Shaping a minibinder against a RES domain protein

The surface this binder covers, on a RES domain-containing protein from Pseudomonadota, is a helix rich in small and nonpolar residues, together with neighbouring strands and loops. Charged side chains border it. The binder, 64 residues long, meets it with its first and third helices. All structures and binding effects here are computed rather than measured.

Target sequence: MSMGAGRVQDMVRRGLGRAAMALGEPCDAFRPDGARAPVTAANRFLRLPASFAPPGEGYARPPAYGQALWWGIFDAAYTRPGDYLRRGDGAVWFIASQEPLLPVLCVRAERVVDLLRPAGAVQPGLNSYGGVVLAAAETLLAGWPASVLAGGGGGGGGGGGMRDAGLPGEAPAGSWVVLLPAVAGVALRRGDLMTDDLGRTGVVASAELSAPGWRLVVKQAAP

Starting binder, the initial running best: MSPAEEREKVLRLIREVVDTRDADIARELASILRNSEDPRARGFYPDWREYLERIIEADEAARQ

Predicted complex (target, then binder):
């Protein structure tokens, strides 16, 4: 039997884990359990060294220019898509994909969002307030780290490394692209409300679920 | 090259070689790891040597 893909996969997995041990930084791993904030002490199941970088970093603008997809180097034997990793400085990613023979595809989750569903009909023409609408809404997700990036601006050449996840730049101007992991028992849809840790509010205009998780287009709400 | 710059370059080359399996990247990474003054980098080179050598050997065989 010639050396097969299984042995090569083991070499890559071991090599990535060893490189992370030598050169990475300590991180905690969290596995979501239900709709409440996934990155909490109760959900921590592992501590591991890891290294994160956006694709194409050699020529890239600073990471703060909002590339949502990052490559992770760490031992992925005990992690799975949907897990969160938190580095000691507070930076958070979730795992979007773990393919054999590749570094781990992760999403940089720089915001924290709530997703809500209006409980009843909104009455146009009343002094409706975001607070009143939110108070009447059912919470779908609370305290979830997410990528929230502006739409409409980023489609210029070169695409760079964003192969199997929803991408910024395909959404209309005046909207955000929001990336979240899949959550068991939660189906997001058009009309859901989003708030974030900066006090911003929006309405989900589209919601697509795929292997990496949820890709939402969220229209910014008027104050 | 400073130790911090070497660390970042090594991590980048690791990501790139796993993503692309490019033999020139494999050669560069192997050279840096073998010659590094950082004992941590040299210490994990054995975990990578076989993988990198296979990429390089496959490239050399394909050129014949």

Problem. Does W48Y bind the target better or worse than the running best?

Solution. Far worse, by prediction. In helix 3, binder W48 lies against target G15 and L16 and hydrogen-bonds to the G15 backbone. The tyrosine variant has no reliable pose. Glycine leaves a hollow on a helix, which the broad indole probably covers better.

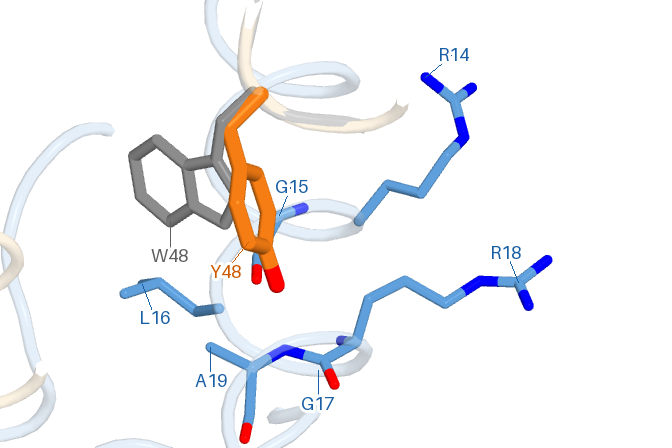
W48Y laid onto the earlier pose near target G15 and L16, with the old side chain gray, the new one orange and target residues blue. In every panel, a dashed line is a polar contact in that particular model; the description keeps to bonds found in a majority of the models.

Problem. Is R7T+R12L+W48Y tolerated without loss of affinity?

Solution. No, a large loss is predicted. In helix 1, binder R7 pairs with target E25 and hydrogen-bonds to the L23 backbone, while binder R12 only grazes target G58. The new contacts are uncertain, and W48Y alone could account for the loss.

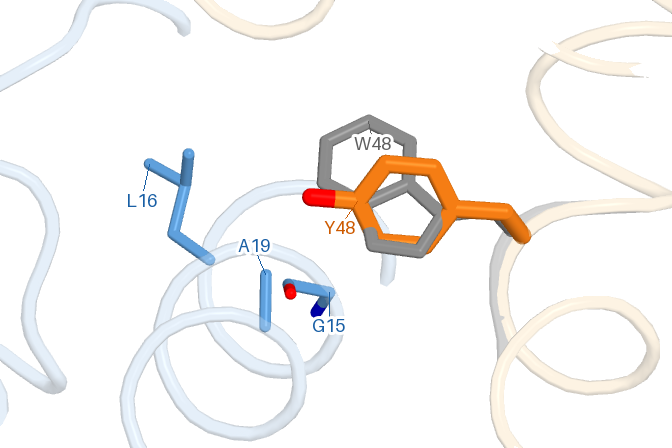
W48Y overlaid on the earlier pose beside target G15, L16 and A19.

Problem. What is the expected effect of E50Y on binding?

Solution. It is expected to diminish binding sharply. Binder E50, in helix 3, forms a salt bridge with target R7 and touches M11. Tyrosine lacks the negative charge, and the variant cannot be placed with confidence.

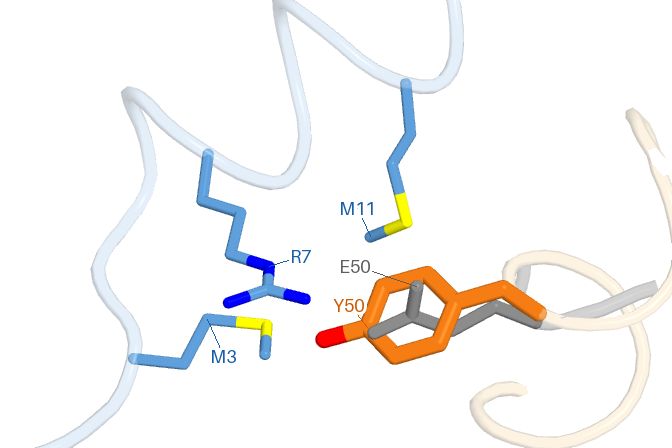
E50Y overlaid on the earlier pose near target M3, R7 and M11.

Problem. Is E50N expected to increase affinity?

Solution. No, a large decrease is expected, again without a dependable pose. A small neutral residue fares as poorly as a bulky one, which suggests that the charge pairing with target R7 matters.

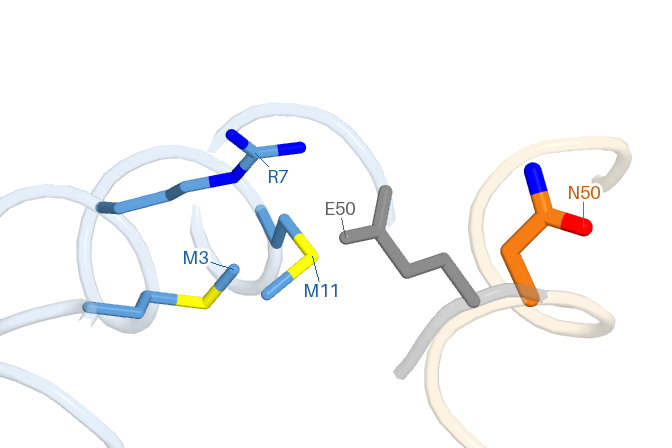
E50N set on the earlier pose near target M3, R7 and M11.

Problem. Is V18I worth pursuing for binding?

Solution. No, it is predicted to bind far worse. Binder V18, in helix 1, nestles among target V12, L102 and P103. Isoleucine adds just one carbon, yet no convincing complex emerges, so this niche may have little spare room.

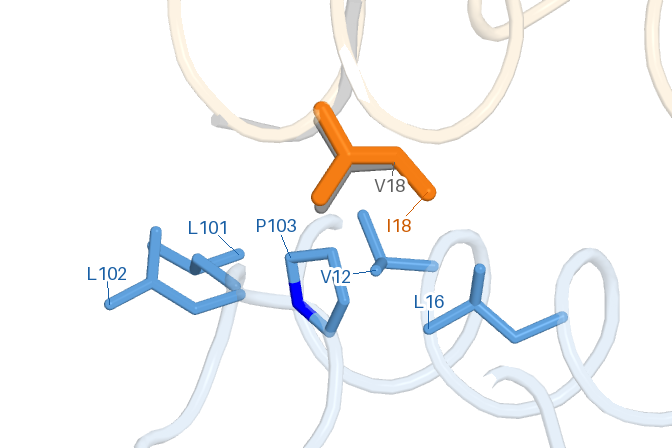
V18I laid onto the earlier pose among target V12, L102 and P103.

Problem. Does D19V+W48L bind better or worse?

Solution. Predicted binding drops steeply. Binder D19, in helix 1, only brushes target W71 and L102, whereas leucine at 48 gives up the ring and hydrogen-bond donor facing target G15. That makes W48L the likelier cause, but the pose is unresolved and neither mutation is tested alone.

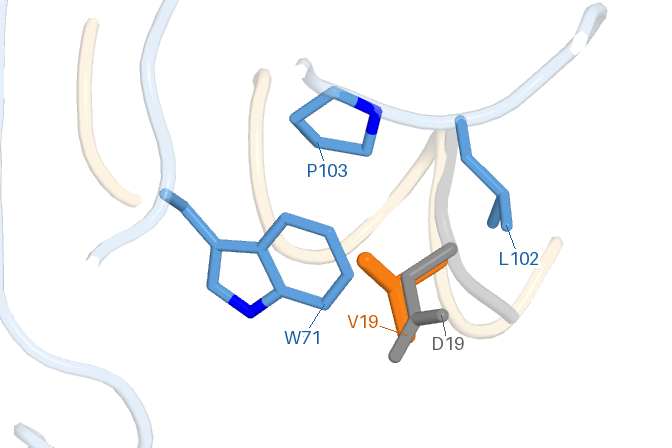
D19V beside target W71, L102 and P103.

Problem. Can the binder take R7L+V10S+R15G and keep its affinity?

Solution. No, much of the computed affinity is lost. Binder R7 and V10 both rest on target L23, and binder R15 lies across target A53, W71 and I73. The variant has no settled position. Lost charge pairing, reduced nonpolar surface and a flexible glycine within helix 1 could all contribute.

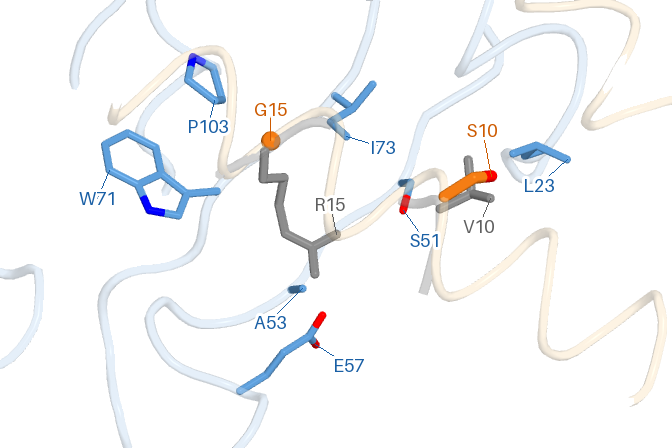
R15G and V10S on the earlier pose, with target L23, A53, W71 and I73.

Problem. What should we expect L11V to do to binding?

Solution. It is expected to weaken binding greatly. Binder L11 reaches from helix 1 to target L23 and S51, and with valine the docking becomes uncertain. Valine is also hydrophobic, but its shorter reach and poorer helix propensity may explain the difference.

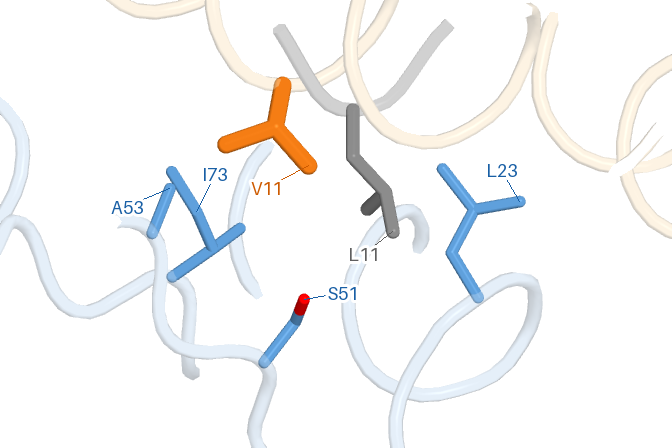
L11V near target L23, S51, A53 and I73.

Problem. Should F44Y raise affinity?

Solution. No, a steep fall is predicted. Binder F44, in helix 3, sits against target R18, A19, A22 and L23. No trustworthy pose shows where tyrosine goes, but its added hydroxyl may be too long or too polar for this patch.

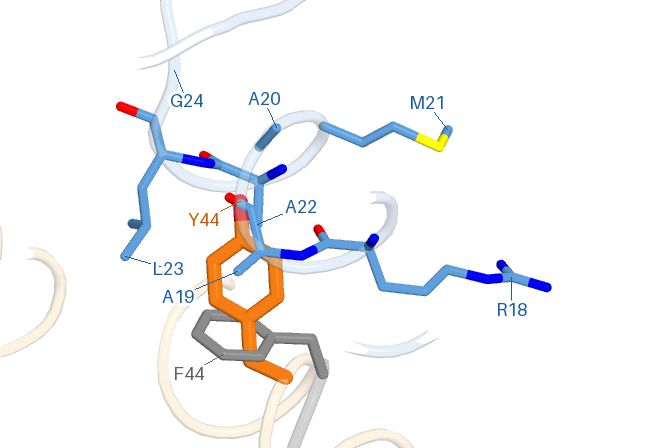
F44Y overlaid on the earlier pose against target R18, A19, A22 and L23.

Problem. Is R7S+W48L+E50D worth taking further?

Solution. No, its modelled binding is far weaker. The original side chains make polar contacts with target E25, G15 and R7 respectively, and the variant finds no clear placement. Aspartate keeps the charge with less reach, but its own effect cannot be separated here.

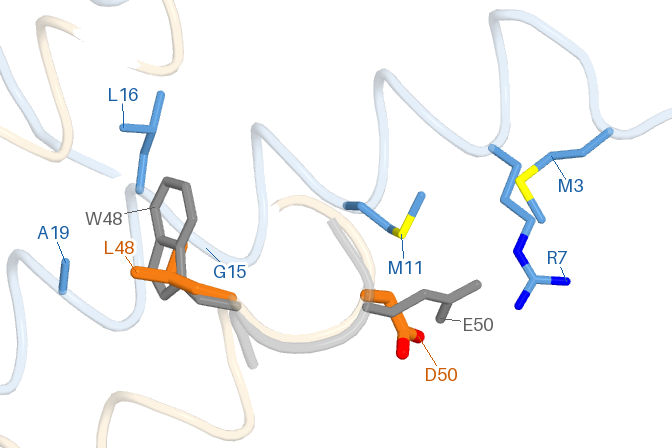
W48L and E50D on the earlier pose, with target R7, M11, G15 and L16.

Problem. Would R7Q+D19V+E50Q bind better or worse than the running best?

Solution. Much worse, as computed, with no secure pose. Glutamine can hydrogen-bond but is uncharged, so neither salt bridge, to target E25 or to target R7, can survive. That plausibly contributes, though the share due to D19V is unknown.

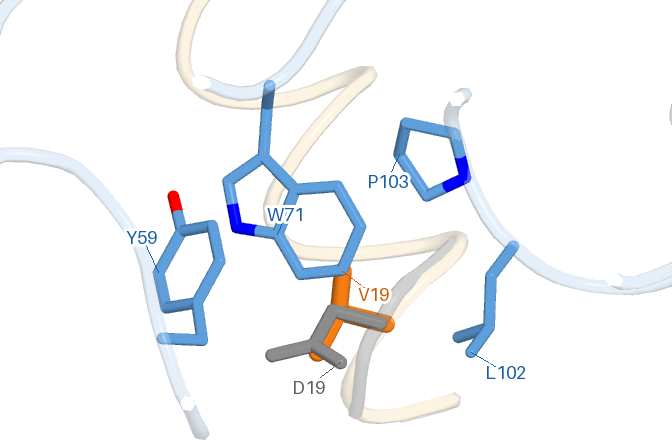
D19V near target Y59, W71, L102 and P103.

Problem. Is R12E+V18A+D47L tolerated?

Solution. No, predicted affinity falls a long way. Alanine may underfill the niche by target V12, binder D47 in helix 3 loses its charge beside target R18, and R12E reverses a peripheral charge. Without a credible pose, these remain possibilities.

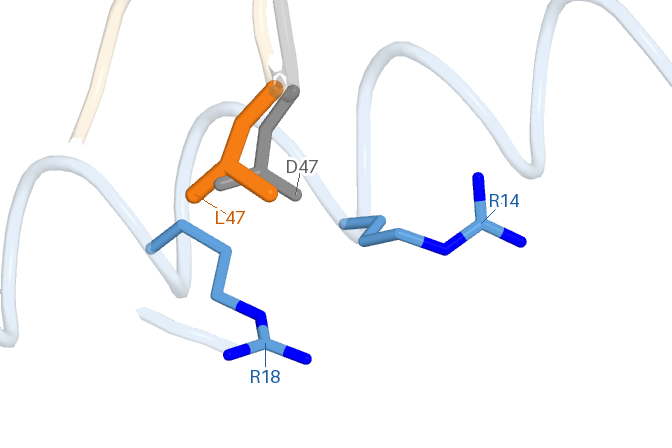
D47L laid onto the earlier pose beside target R14 and R18.

Problem. What is the expected effect of R15A+R54M?

Solution. It is expected to enhance binding greatly, and both mutations enter the running best. Binder A15 keeps only the contact with target W71, while binder L11 gains target I73 and binder D19 settles against target W71 and P103. In helix 3, binder R54 touches target M11 but sits near the like-charged target R7; methionine rests on target V8 instead. Closer seating of helix 1 and relief of repulsion are both plausible, and this trial cannot separate them.

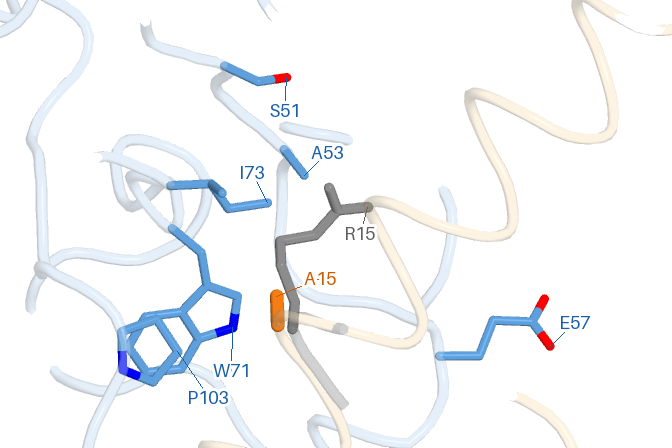
R15A beside target A53, W71, I73 and P103.

Problem. Is V10F+E16S+V18I expected to increase affinity?

Solution. No, a large decrease is expected. Binder V10 touches target L23, binder E16 skims target G56, and the variant has no well-defined pose. V18I is already costly alone in the starting design, and phenylalanine may add crowding.

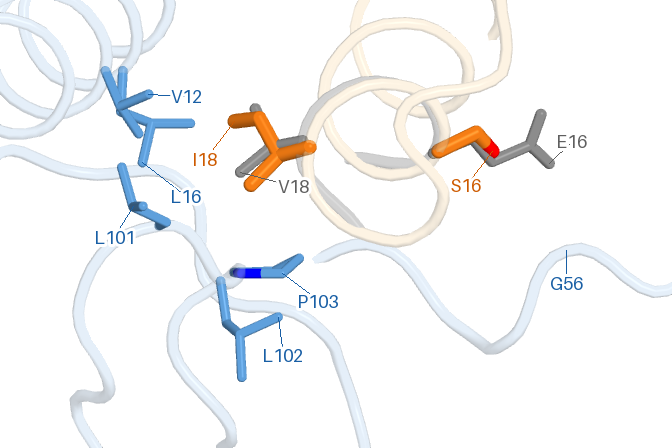
V18I and E16S with target V12, G56, L102 and P103.

Problem. Is E50Y worth pursuing on the present running best?

Solution. No, it is predicted to bind worse. This time the contacts can be read: the salt bridge to target R7 disappears, tyrosine hardly reaches target M11, and binder D19 loses target W71. The penalty is milder than before, perhaps because the rest of the interface now compensates.

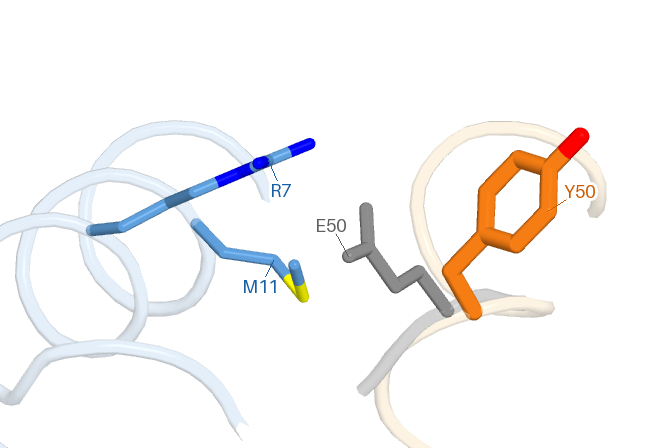
E50Y beside target R7 and M11.

Problem. Does A41V bind better or worse?

Solution. Predicted binding improves, and A41V joins the running best. Binder A41, in helix 3, makes no lasting target contact, whereas valine reaches target L23. It probably helps bury that leucine, which helix 1 already touches.

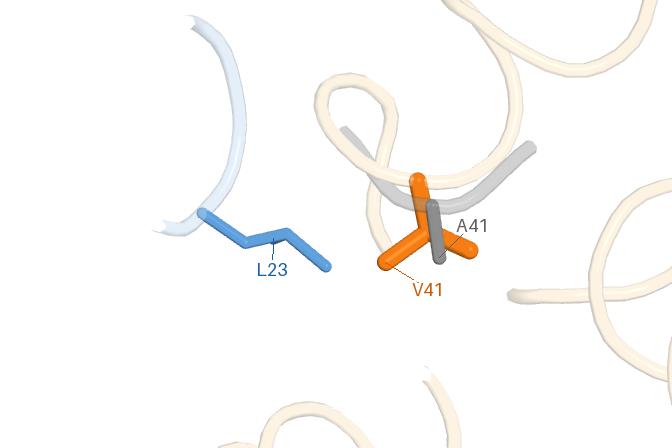
A41V next to target L23.

Problem. Is A15P+D19R+F44L tolerated without loss of affinity?

Solution. Yes, and computed affinity even improves, so all three are carried forward. Binder P15 adds target I73 and P103 to alanine's contact with W71. Binder R19 gives up aspartate's salt bridge with target R61 and lies against W71 and P103. Binder L44 keeps target A19, A22 and L23 and picks up R18. Proline usually strains a helix, so added nonpolar contact may outweigh that cost, but no single mutation can take the credit.

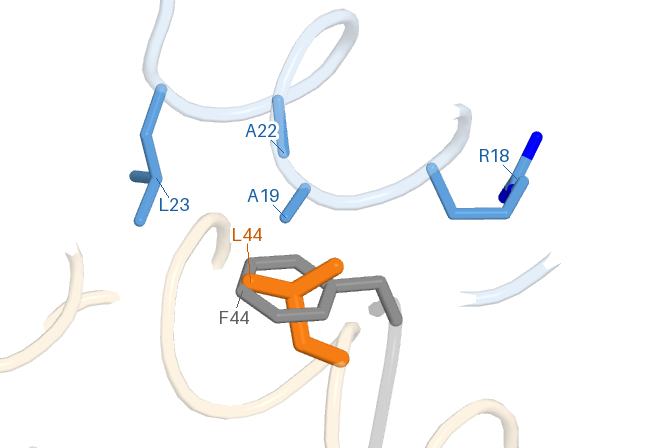
F44L against target R18, A19, A22 and L23.

Problem. What is V41W expected to do to binding?

Solution. Essentially no effect is expected, and the running best keeps valine. Tryptophan also touches target L23. Binder L11 trades target S51 and I73 for A53, binder R40 gains target A22, and binder L44 loses target L23. The extra bulk seems to rearrange contacts without net benefit.

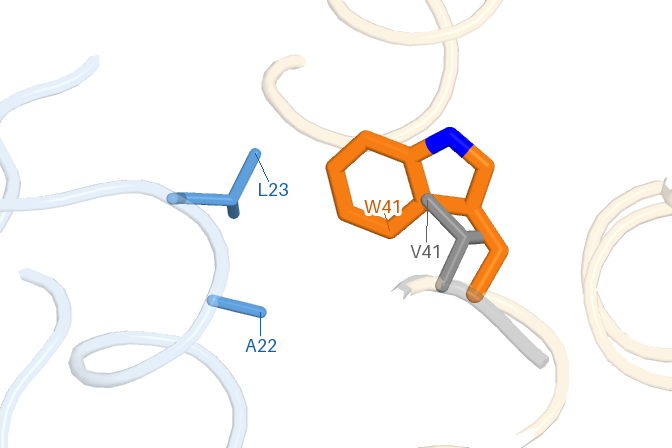
V41W beside target A22 and L23.

The overall best is R15P+D19R+A41V+F44L+R54M relative to the start. It is predicted to bind far better, with a confidently modelled interface.

Final binder: MSPAEEREKVLRLIPEVVRTRDADIARELASILRNSEDPRVRGLYPDWREYLEMIIEADEAARQ

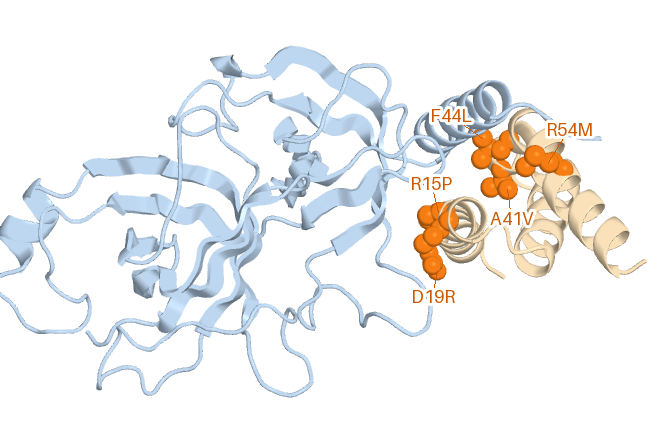
The final complex, with the target pale blue, the binder pale orange and side chains that differ from the start as orange spheres.

What, then, does this target want? Along its helix, the predictions favor tryptophan at binder position 48 over target G15, glutamate at 50 against target R7, and a nonpolar residue at 44. Around target L23 they favor binder V10, L11 and a valine at 41, where tryptophan adds nothing, with binder R7 reaching target E25. Positions 7 and 10 change only in combinations, so their roles are less certain.

The predictions also favor valine at binder position 18 and, on the evidence of grouped mutations, a compact residue at 15 and arginine at 19 by target W71, with neutral methionine at 54. They argue against neutralizing binder E50, shrinking W48 or L11, enlarging V18, and adding a hydroxyl at 44. On this surface, even a mutation that looks conservative can carry a large predicted cost.